# Reading an antibody interface on chorismate mutase

The antibody Fv studied here covered a surface of Burkholderia chorismate mutase made up of a proline-containing loop, the start of the helix that follows it, and a helical face where nonpolar and charged side chains mingle.

Target sequence: MSLNNLRQRIDALDDEIIERLGARLDLVREVAVLKQQSATPVMQPGRVDEVKARCRARGAPLELRGEFVDALYDLIIGEACRIEYEAMSGNE

Starting antibody: VH: QVQLVQSGAEVKKPGASVKVSCKAFGYTFTKHYMHWVRQAPGQGLEWVGWINPNSGGTNYAQKFQGRVTMTRDTSISTAYMELSRLRSDDTAVYYCARSSDRSPAMEIWGQGTMVTVSS VL: DIQMTQSPSSVSASVGDRVTIACRASESVYYGGNWYQQRPGKAPQLLIYANDYLASGVPSRFSGSGSGTDFTLTINSLQPEDFATYYCQQDWKSPYTFGGGTKLEIK

The predicted pose of the binder on its target:
């Protein structure tokens, strides 16, 4: 198995990761609309901790380091919050 | 109008327990988390924990784990904080505070309850 | 626990001045930065949430800025009622820690 073959397989996996993140953000955009219609808070206390704990547990059998999953999901949730807060301030 | 009204001042001896109440008015009690924050005389603010009034789920700062219990009674829109095995450095004003409509930030605060622990 | 370090611990200023208070988190708190005002003998009041969003009823002379680890509260054209203690706080990761406070005094 060549190094070039492994690089191509990694590139394909990266494409899938990006696609999944995009799909997740599309759902966040739909959630933002529903929250505005129902006057629901962008973020509840403890929600960030809850999501990170769930994802940390899901990553453990895959040998993903907990610190790595925590940092990854801080970035993902942060971007979701950006989208939701901007949607909130764009509507009056 | 949205308001949180707390129980009155308490004087306790070391080793005792105290239970502070916080009654909510003017909003749906189960829609917002309730935080508890304390402030020792002349000192800053210290977060104690939160309770989700809908589920009863709680989260406590590690410093208070094992000594604090937060509960609620949804039938009377009231949250409670009980702190056990009191010591003199628990002397503080204890506030309840409701999360905001937009974020976890503490938007509505009770008037505070002074708890004095002295021998 | 995320430490919130406020500076300065106190500020002397005059009515009409512009004052800036800084807060630094020991790790990124993303959109979880908040600011509170506490007048003597009163409960705290929320000024700023989610880093730079003004809370309802708060005068526009207050503004928040910053992201990640570095946050700033700015008060433009100080008024007599603004002489109080100010606290930053993060609500991204439990426990929801406060800064040590900044006492704003009349010069």

Binder residues are marked HC (heavy chain) or LC (light chain), and numbering runs sequentially along each chain. At the outset, the heavy chain gathered around target Pro45 in the loop, while the light chain lay mainly along the helix from target Asp74 to Met88. Every structure and binding outcome here came from computation, not measurement.

## 1. HC Arg102Lys

HC Arg102, in CDR-H3, made a backbone-to-backbone hydrogen bond with target Val42 and rested against target Met88. Replacing it with lysine was predicted to strengthen binding, and this mutant became the running best. Lysine kept both interactions and the positive charge, so the contacts did not explain the gain.

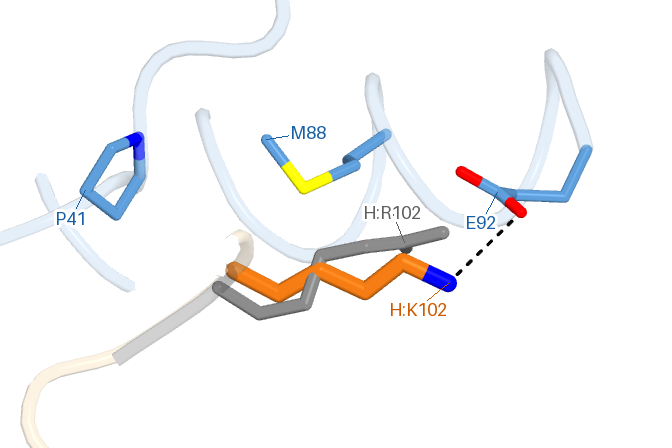
HC Arg102Lys, with the old side chain in gray, the new one in orange, and target Pro41, Met88 and Glu92 in blue. Here and below, any dashes link polar atoms that lie close in one sampled model; a bond that most other predictions lack is treated as absent in the text.

## 2. HC Pro104Ala

Farther along CDR-H3, HC Pro104 lay against target Met43, Gln44 and Pro45. Alanine was predicted to weaken binding greatly, so proline stayed. The mutant could not be placed reliably on the target. Proline both restricts the backbone and offers a nonpolar ring, and losing either property may have spoiled the fit between the loops.

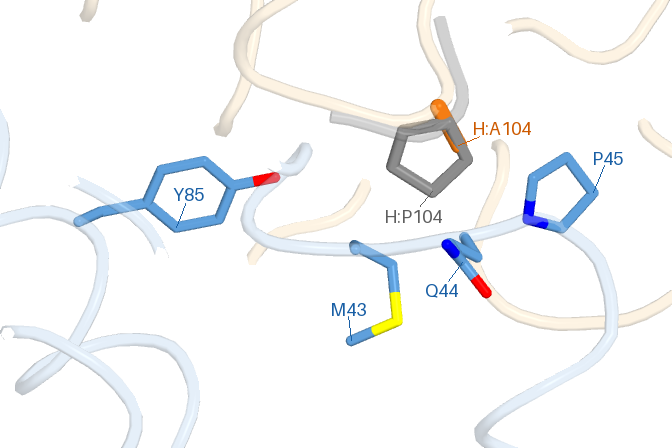
HC Pro104Ala beside target Met43, Gln44, Pro45 and Tyr85.

## 3. HC Tyr33Phe

HC Tyr33, in CDR-H1, touched target Gln44 and Pro45. Removing its hydroxyl left predicted binding about the same, and the substitution was not kept. Phenylalanine still met target Pro45, though no longer Gln44, which suggested that the hydroxyl contributed little.

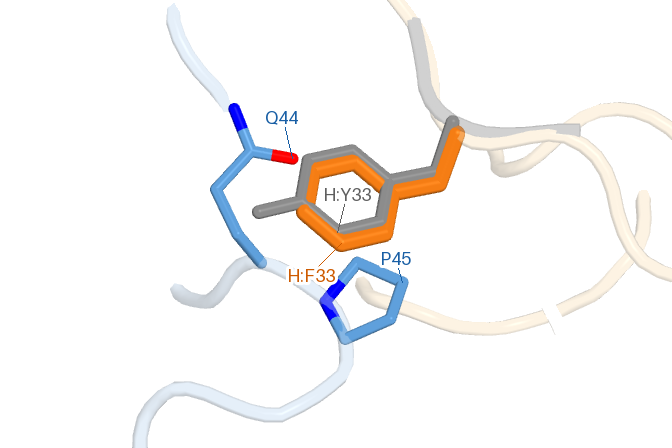
HC Tyr33Phe with target Gln44 and Pro45.

## 4. HC Ser99Thr

HC Ser99, at the start of CDR-H3, also bordered target Pro45. Predicted binding strengthened with threonine, which joined HC Lys102 in the running best. Target Pro45 remained the partner. Threonine adds a methyl group while retaining the hydroxyl, so it may have filled a little space beside the proline ring or steadied CDR-H3.

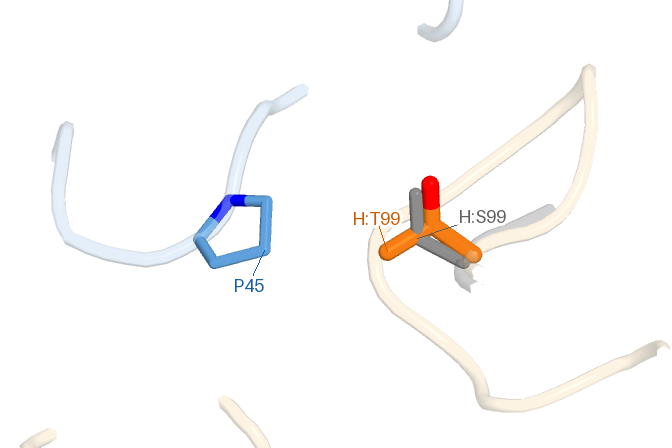
HC Ser99Thr next to target Pro45.

## 5. HC Lys102Val

Valine replaced HC Lys102, which bonded to the backbone of target Val42 and leaned on target Met88. Modelled binding hardly moved, and lysine remained. Valine preserved those contacts and added a backbone hydrogen bond with target Met43, while LC Tyr31 lost touch with target Tyr85. A positive charge therefore seemed unnecessary here.

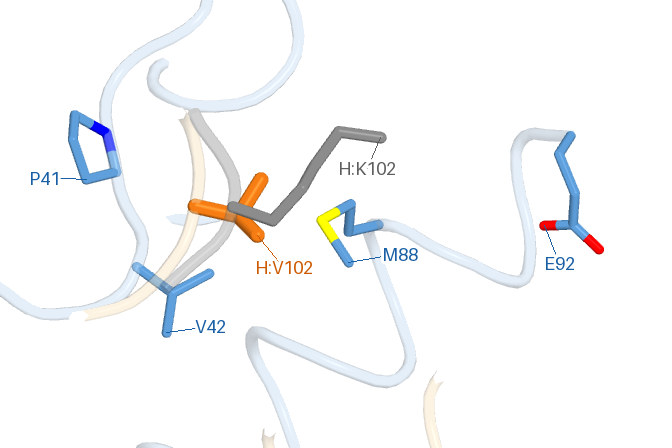
HC Lys102Val among target Pro41, Val42, Met88 and Glu92.

## 6. LC Lys93His

LC Lys93, in CDR-L3, only grazed target Asp49. Histidine was predicted to leave binding essentially unchanged and was not carried forward. It formed hydrogen bonds with target Asp49, Lys52 and Asp74 and packed against that lysine, while the contact between LC Tyr31 and target Tyr85 disappeared. New hydrogen bonds often just replace bonds to water, which may be why these brought no net benefit.

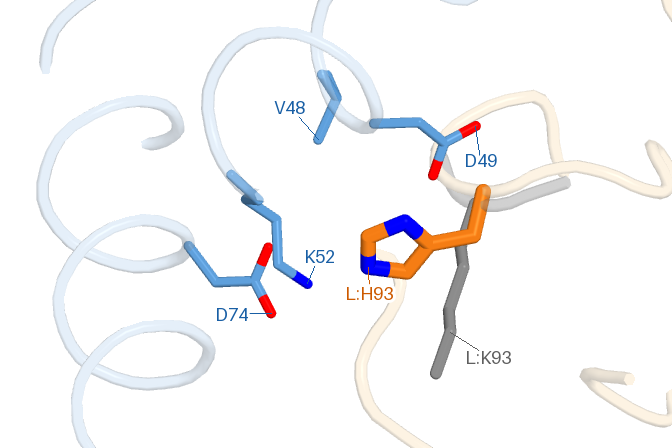
LC Lys93His with target Val48, Asp49, Lys52 and Asp74.

## 7. HC Tyr33Leu

The ring of HC Tyr33, lying against target Gln44 and Pro45, gave way to leucine. Binding was predicted to weaken sharply, and the running best kept tyrosine. No dependable bound structure emerged. Since phenylalanine had been tolerated, the position probably needed a flat aromatic face, a common partner for proline that a branched side chain cannot supply.

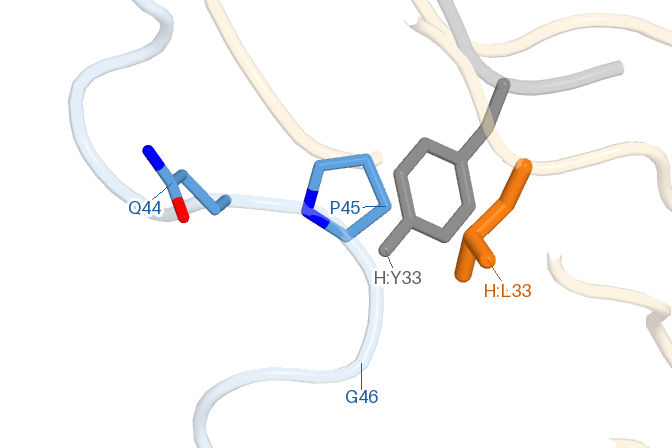
HC Tyr33Leu near target Gln44, Pro45 and Gly46.

## 8. HC Ser100Ile and LC Tyr53Ile

Isoleucine replaced both HC Ser100, a CDR-H3 residue that brushed target Pro41, and LC Tyr53, a CDR-L2 residue resting on target Tyr85 and Ser89. The pair was predicted to weaken binding severely and was discarded. The arrangement of the complex became uncertain. Crowding in CDR-H3 and loss of aromatic packing were both plausible causes, but they could not be separated.

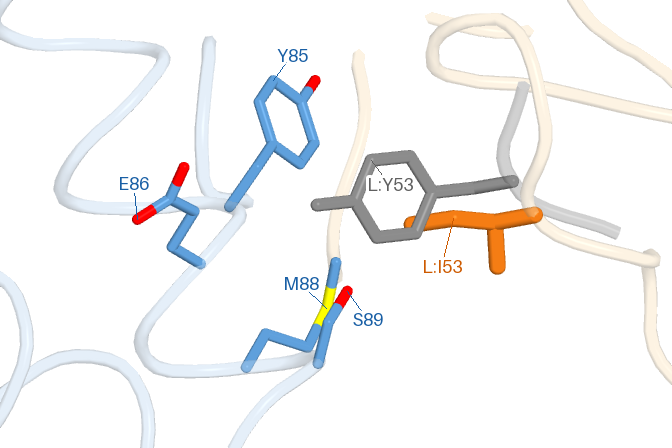
LC Tyr53Ile with target Tyr85, Glu86, Met88 and Ser89.

## 9. HC Tyr33Phe, LC Tyr31Met and LC Lys93Ser

This mutant combined phenylalanine at HC 33, methionine at LC 31 and serine at LC 93. Beforehand, HC Tyr33 touched target Gln44 and Pro45, LC Tyr31 in CDR-L1 covered target Gly78, Cys81, Arg82 and Tyr85, and LC Lys93 skimmed target Asp49. Together the substitutions were predicted to strengthen binding, and all three entered the running best.

HC Phe33 and LC Ser93 kept their predecessors' contacts, while LC Met31 kept all but target Gly78. Elsewhere, LC Tyr53 gained a hydrogen bond to the backbone of target Glu86. Flexible methionine may have let the light chain settle against the helix, but no single substitution could take the credit, and HC Tyr33Phe alone had been neutral.

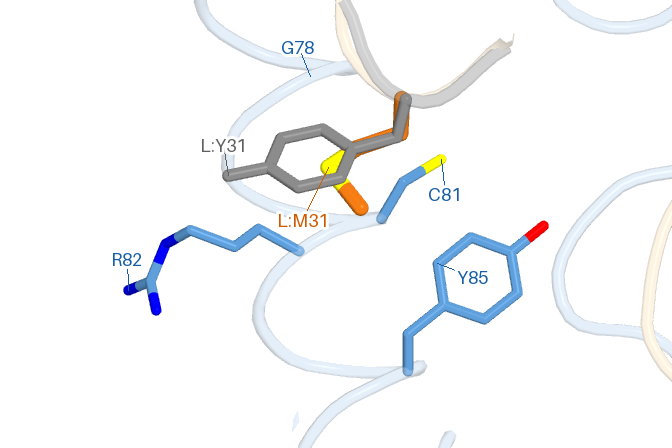
LC Tyr31Met beside target Gly78, Cys81, Arg82 and Tyr85.

## 10. LC Ala55Gln

LC Ala55, in CDR-L2, had no lasting contact with the target. Glutamine made no appreciable difference to predicted binding, so alanine stayed. The longer side chain found no steady partner either, presumably because the position lay too far from the interface.

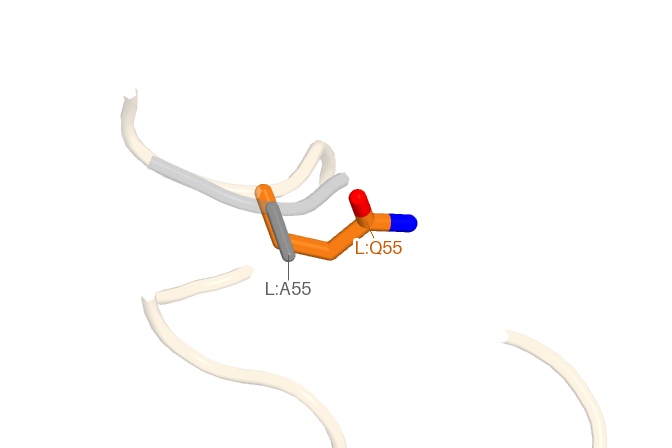
LC Ala55Gln, with no target residue near enough to be drawn.

## 11. LC Tyr30Trp

In CDR-L1, LC Tyr30 sat against target Asp74 and Leu75. With tryptophan in its place, predicted binding held level and the running best was unchanged. The larger ring reached the same residues, suggesting that extra aromatic surface had little to offer here.

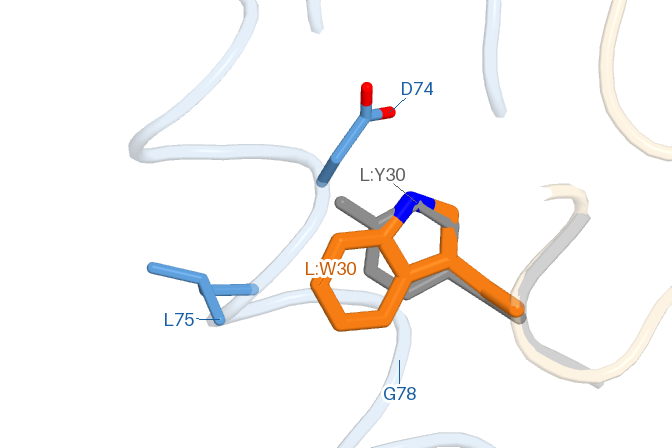
LC Tyr30Trp with target Asp74, Leu75 and Gly78.

## 12. HC Phe33Val and LC Tyr49Val

Valine replaced HC Phe33, which touched target Gln44 and Pro45, and the framework residue LC Tyr49, which touched target Tyr85 and Met88. A large weakening of binding was predicted, and neither substitution was kept. HC Val33 reached only target Pro45, LC Val49 made no persistent contact, and LC Tyr53 lost its bond to target Glu86. Valine was probably too short to stand in for these rings, though this mutant did not show how the cost was shared.

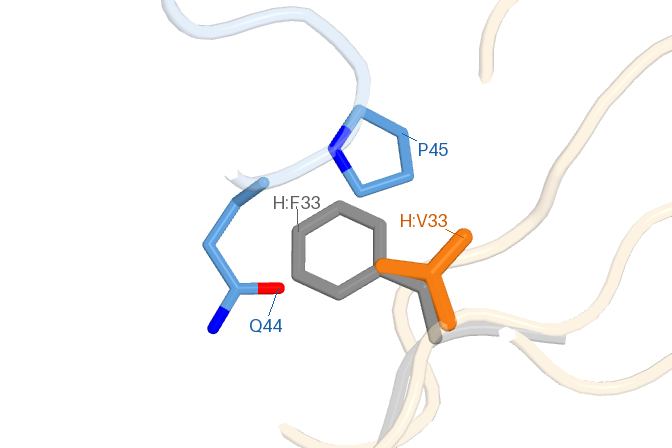
HC Phe33Val next to target Gln44 and Pro45.

## 13. HC Lys102Leu and LC Tyr30Ala

HC Lys102, with its backbone bond to target Val42 and contact with Met88, became leucine, while LC Tyr30, against target Asp74 and Leu75, became alanine. The combination was predicted to strengthen binding and became the running best.

HC Leu102 made backbone hydrogen bonds with target Val42 and Met43 and nestled among target Val42, Tyr85, Met88 and Ser89, bridging loop and helix. LC Ala30 only skirted target Asp74 and Gly78, but LC Met31 now reached target Gly78 and LC Trp92 packed against target Asp74. HC His35 lost contact with target Pro45. Leucine plausibly suited its largely nonpolar surroundings, and alanine may have made room for its neighbours, but neither was tested alone.

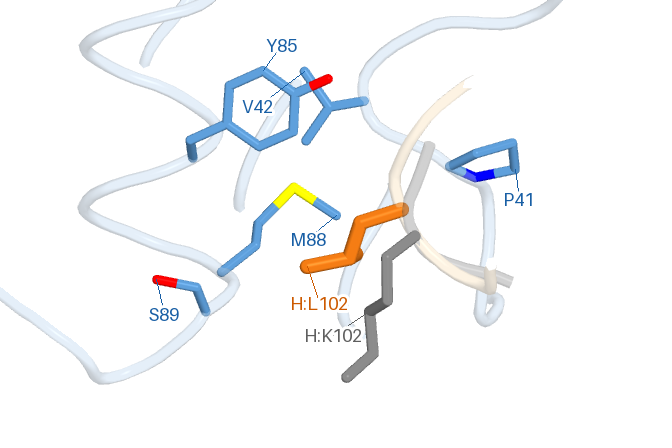
HC Lys102Leu among target Pro41, Val42, Tyr85, Met88 and Ser89.

## 14. HC Phe33Tyr

This substitution restored the hydroxyl to HC Phe33, still beside target Gln44 and Pro45. Binding was predicted neither to strengthen nor to weaken noticeably, so phenylalanine remained. Tyrosine touched the same residues, supporting the inference that the ring itself was what mattered.

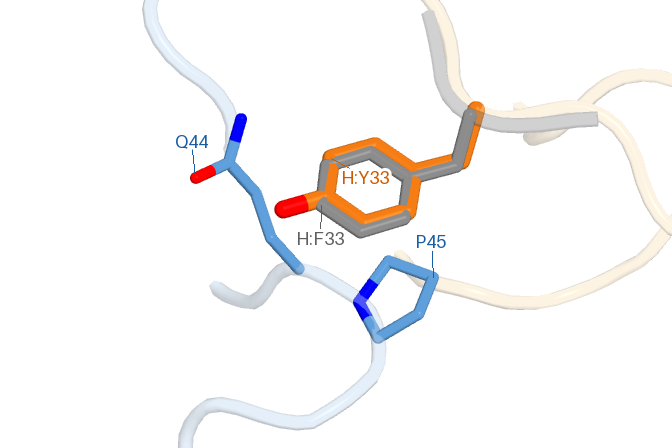
HC Phe33Tyr with target Gln44 and Pro45.

## 15. HC Asp101Met, LC Trp92Lys and LC Ser94Asn

HC Asp101, in CDR-H3, lightly touched target Thr40 and Pro41. In CDR-L3, LC Trp92 spread across target Val48, Asp74, Ile77, Gly78 and Cys81 and hydrogen-bonded to that aspartate, while the backbone of LC Ser94 bonded to target Asp49. Changing them to methionine, lysine and asparagine, respectively, was predicted to weaken binding drastically, and the running best stood.

No trustworthy placement was found for this mutant. Swapping a broad ring for a charged chain on a mostly nonpolar patch seemed the likeliest cause, although the other substitutions could have contributed.

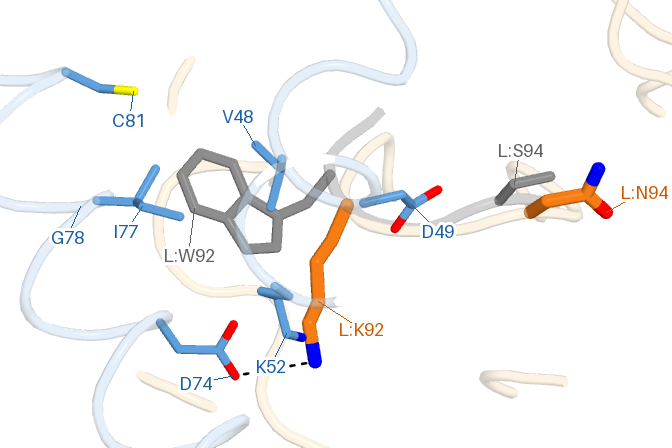
LC Trp92Lys and LC Ser94Asn with target Val48, Asp49, Asp74, Ile77, Gly78 and Cys81.

## 16. HC Leu102Arg and LC Ala30Asn

Arginine replaced HC Leu102, which linked target Val42 and Met43 to Tyr85, Met88 and Ser89, and asparagine replaced LC Ala30, at the fringe of target Asp74 and Gly78. Predicted binding weakened, so both were dropped.

HC Arg102 kept the backbone bond with target Val42 and hydrogen-bonded to target Ser89 and the Tyr85 backbone, but lacked leucine's packing and its bond with target Met43. LC Asn30 bonded to the backbone of target Asp74. HC His35 regained target Pro45, whereas LC Tyr53 lost its bond to target Glu86 and LC Trp92 its packing on target Asp74. The new polar contacts apparently did not repay what was lost.

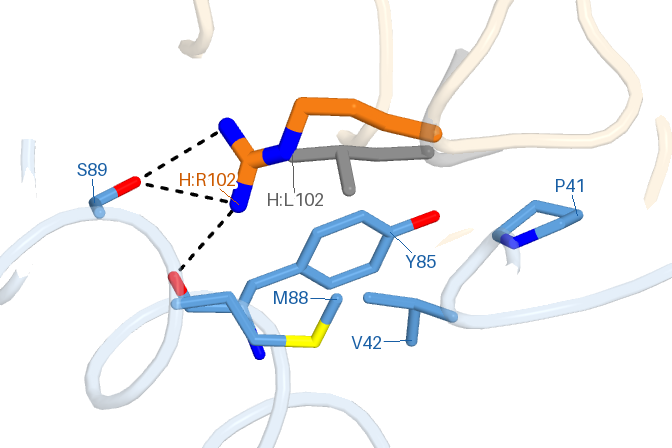
HC Leu102Arg among target Pro41, Val42, Tyr85, Met88 and Ser89.

## 17. LC Tyr49Val

LC Tyr49, now touching target Tyr85, was changed to valine on its own. This was predicted to weaken binding, and tyrosine was retained. Valine fell out of steady contact, HC Leu102 stopped packing against target Val42 and Ser89, and LC Tyr53 lost its bond to target Glu86. The framework ring thus seemed to support its neighbours. The loss was milder than in mutant 12, hinting that HC Phe33Val had also been costly, though the backgrounds differed.

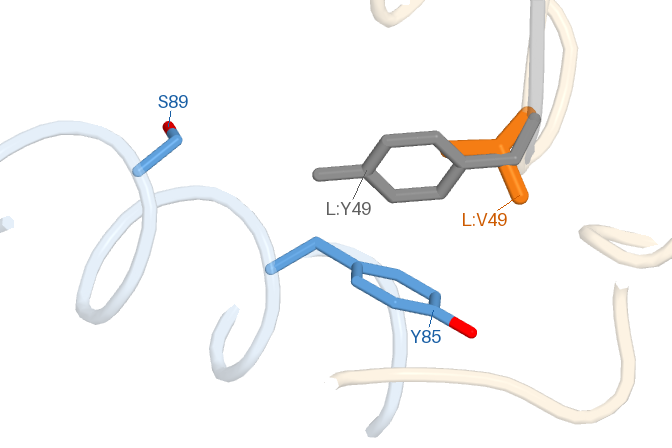
LC Tyr49Val near target Tyr85 and Ser89.

## 18. HC Leu102Arg and LC Trp92Tyr

HC Leu102, between the target's loop and helix, again became arginine, and LC Trp92, over target Val48, Asp74, Ile77, Gly78 and Cys81, became tyrosine. The mutant was predicted to weaken binding greatly and was set aside.

HC Arg102 held only a backbone bond with target Met43 and contact with Met88. LC Tyr92 still hydrogen-bonded to target Asp74 but no longer reached Gly78 or Cys81, and LC Met31 also lost target Gly78. The drop exceeded that of mutant 16, which shared the arginine, suggesting without proving that tryptophan's breadth mattered.

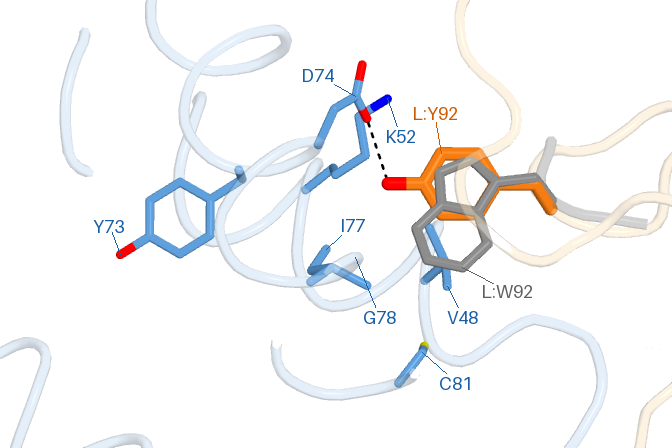
LC Trp92Tyr with target Val48, Asp74, Ile77, Gly78 and Cys81.

## The final design and what this target wants

Mutant 13 was the best overall and was predicted to bind far more strongly than the starting antibody. It carried HC Tyr33Phe, Ser99Thr and Arg102Leu together with LC Tyr30Ala, Tyr31Met and Lys93Ser, and its interface was modelled with confidence.

Final antibody: VH: QVQLVQSGAEVKKPGASVKVSCKAFGYTFTKHFMHWVRQAPGQGLEWVGWINPNSGGTNYAQKFQGRVTMTRDTSISTAYMELSRLRSDDTAVYYCARTSDLSPAMEIWGQGTMVTVSS VL: DIQMTQSPSSVSASVGDRVTIACRASESVAMGGNWYQQRPGKAPQLLIYANDYLASGVPSRFSGSGSGTDFTLTINSLQPEDFATYYCQQDWSSPYTFGGGTKLEIK

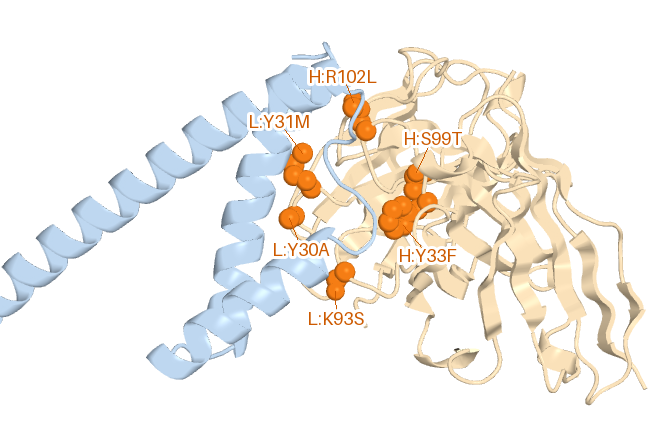
The whole final complex, with the target in pale blue, the binder in pale orange, and side chains that differ from the start as orange spheres.

At the loop, the predictions favored enclosing target Pro45 with an aromatic ring at HC 33, threonine at HC 99 and proline at HC 104, alongside the untested HC Trp50 and LC Tyr96. Between loop and helix, they favored designs with nonpolar leucine at HC 102, which paired with the backbone of target Val42 and Met43 while reaching target Tyr85 and Met88.

Along the helix, the preferred designs kept a broad tryptophan at LC 92 and tyrosines at LC 49 and LC 53 around target Tyr85. Flexible methionine at LC 31 and small residues at LC 30 and LC 93 were favored as parts of combinations.

The predictions argued against replacing the rings around target Pro45 and Tyr85 with aliphatic side chains, against combinations that removed LC Trp92, and against trading close packing for extra side-chain hydrogen bonds.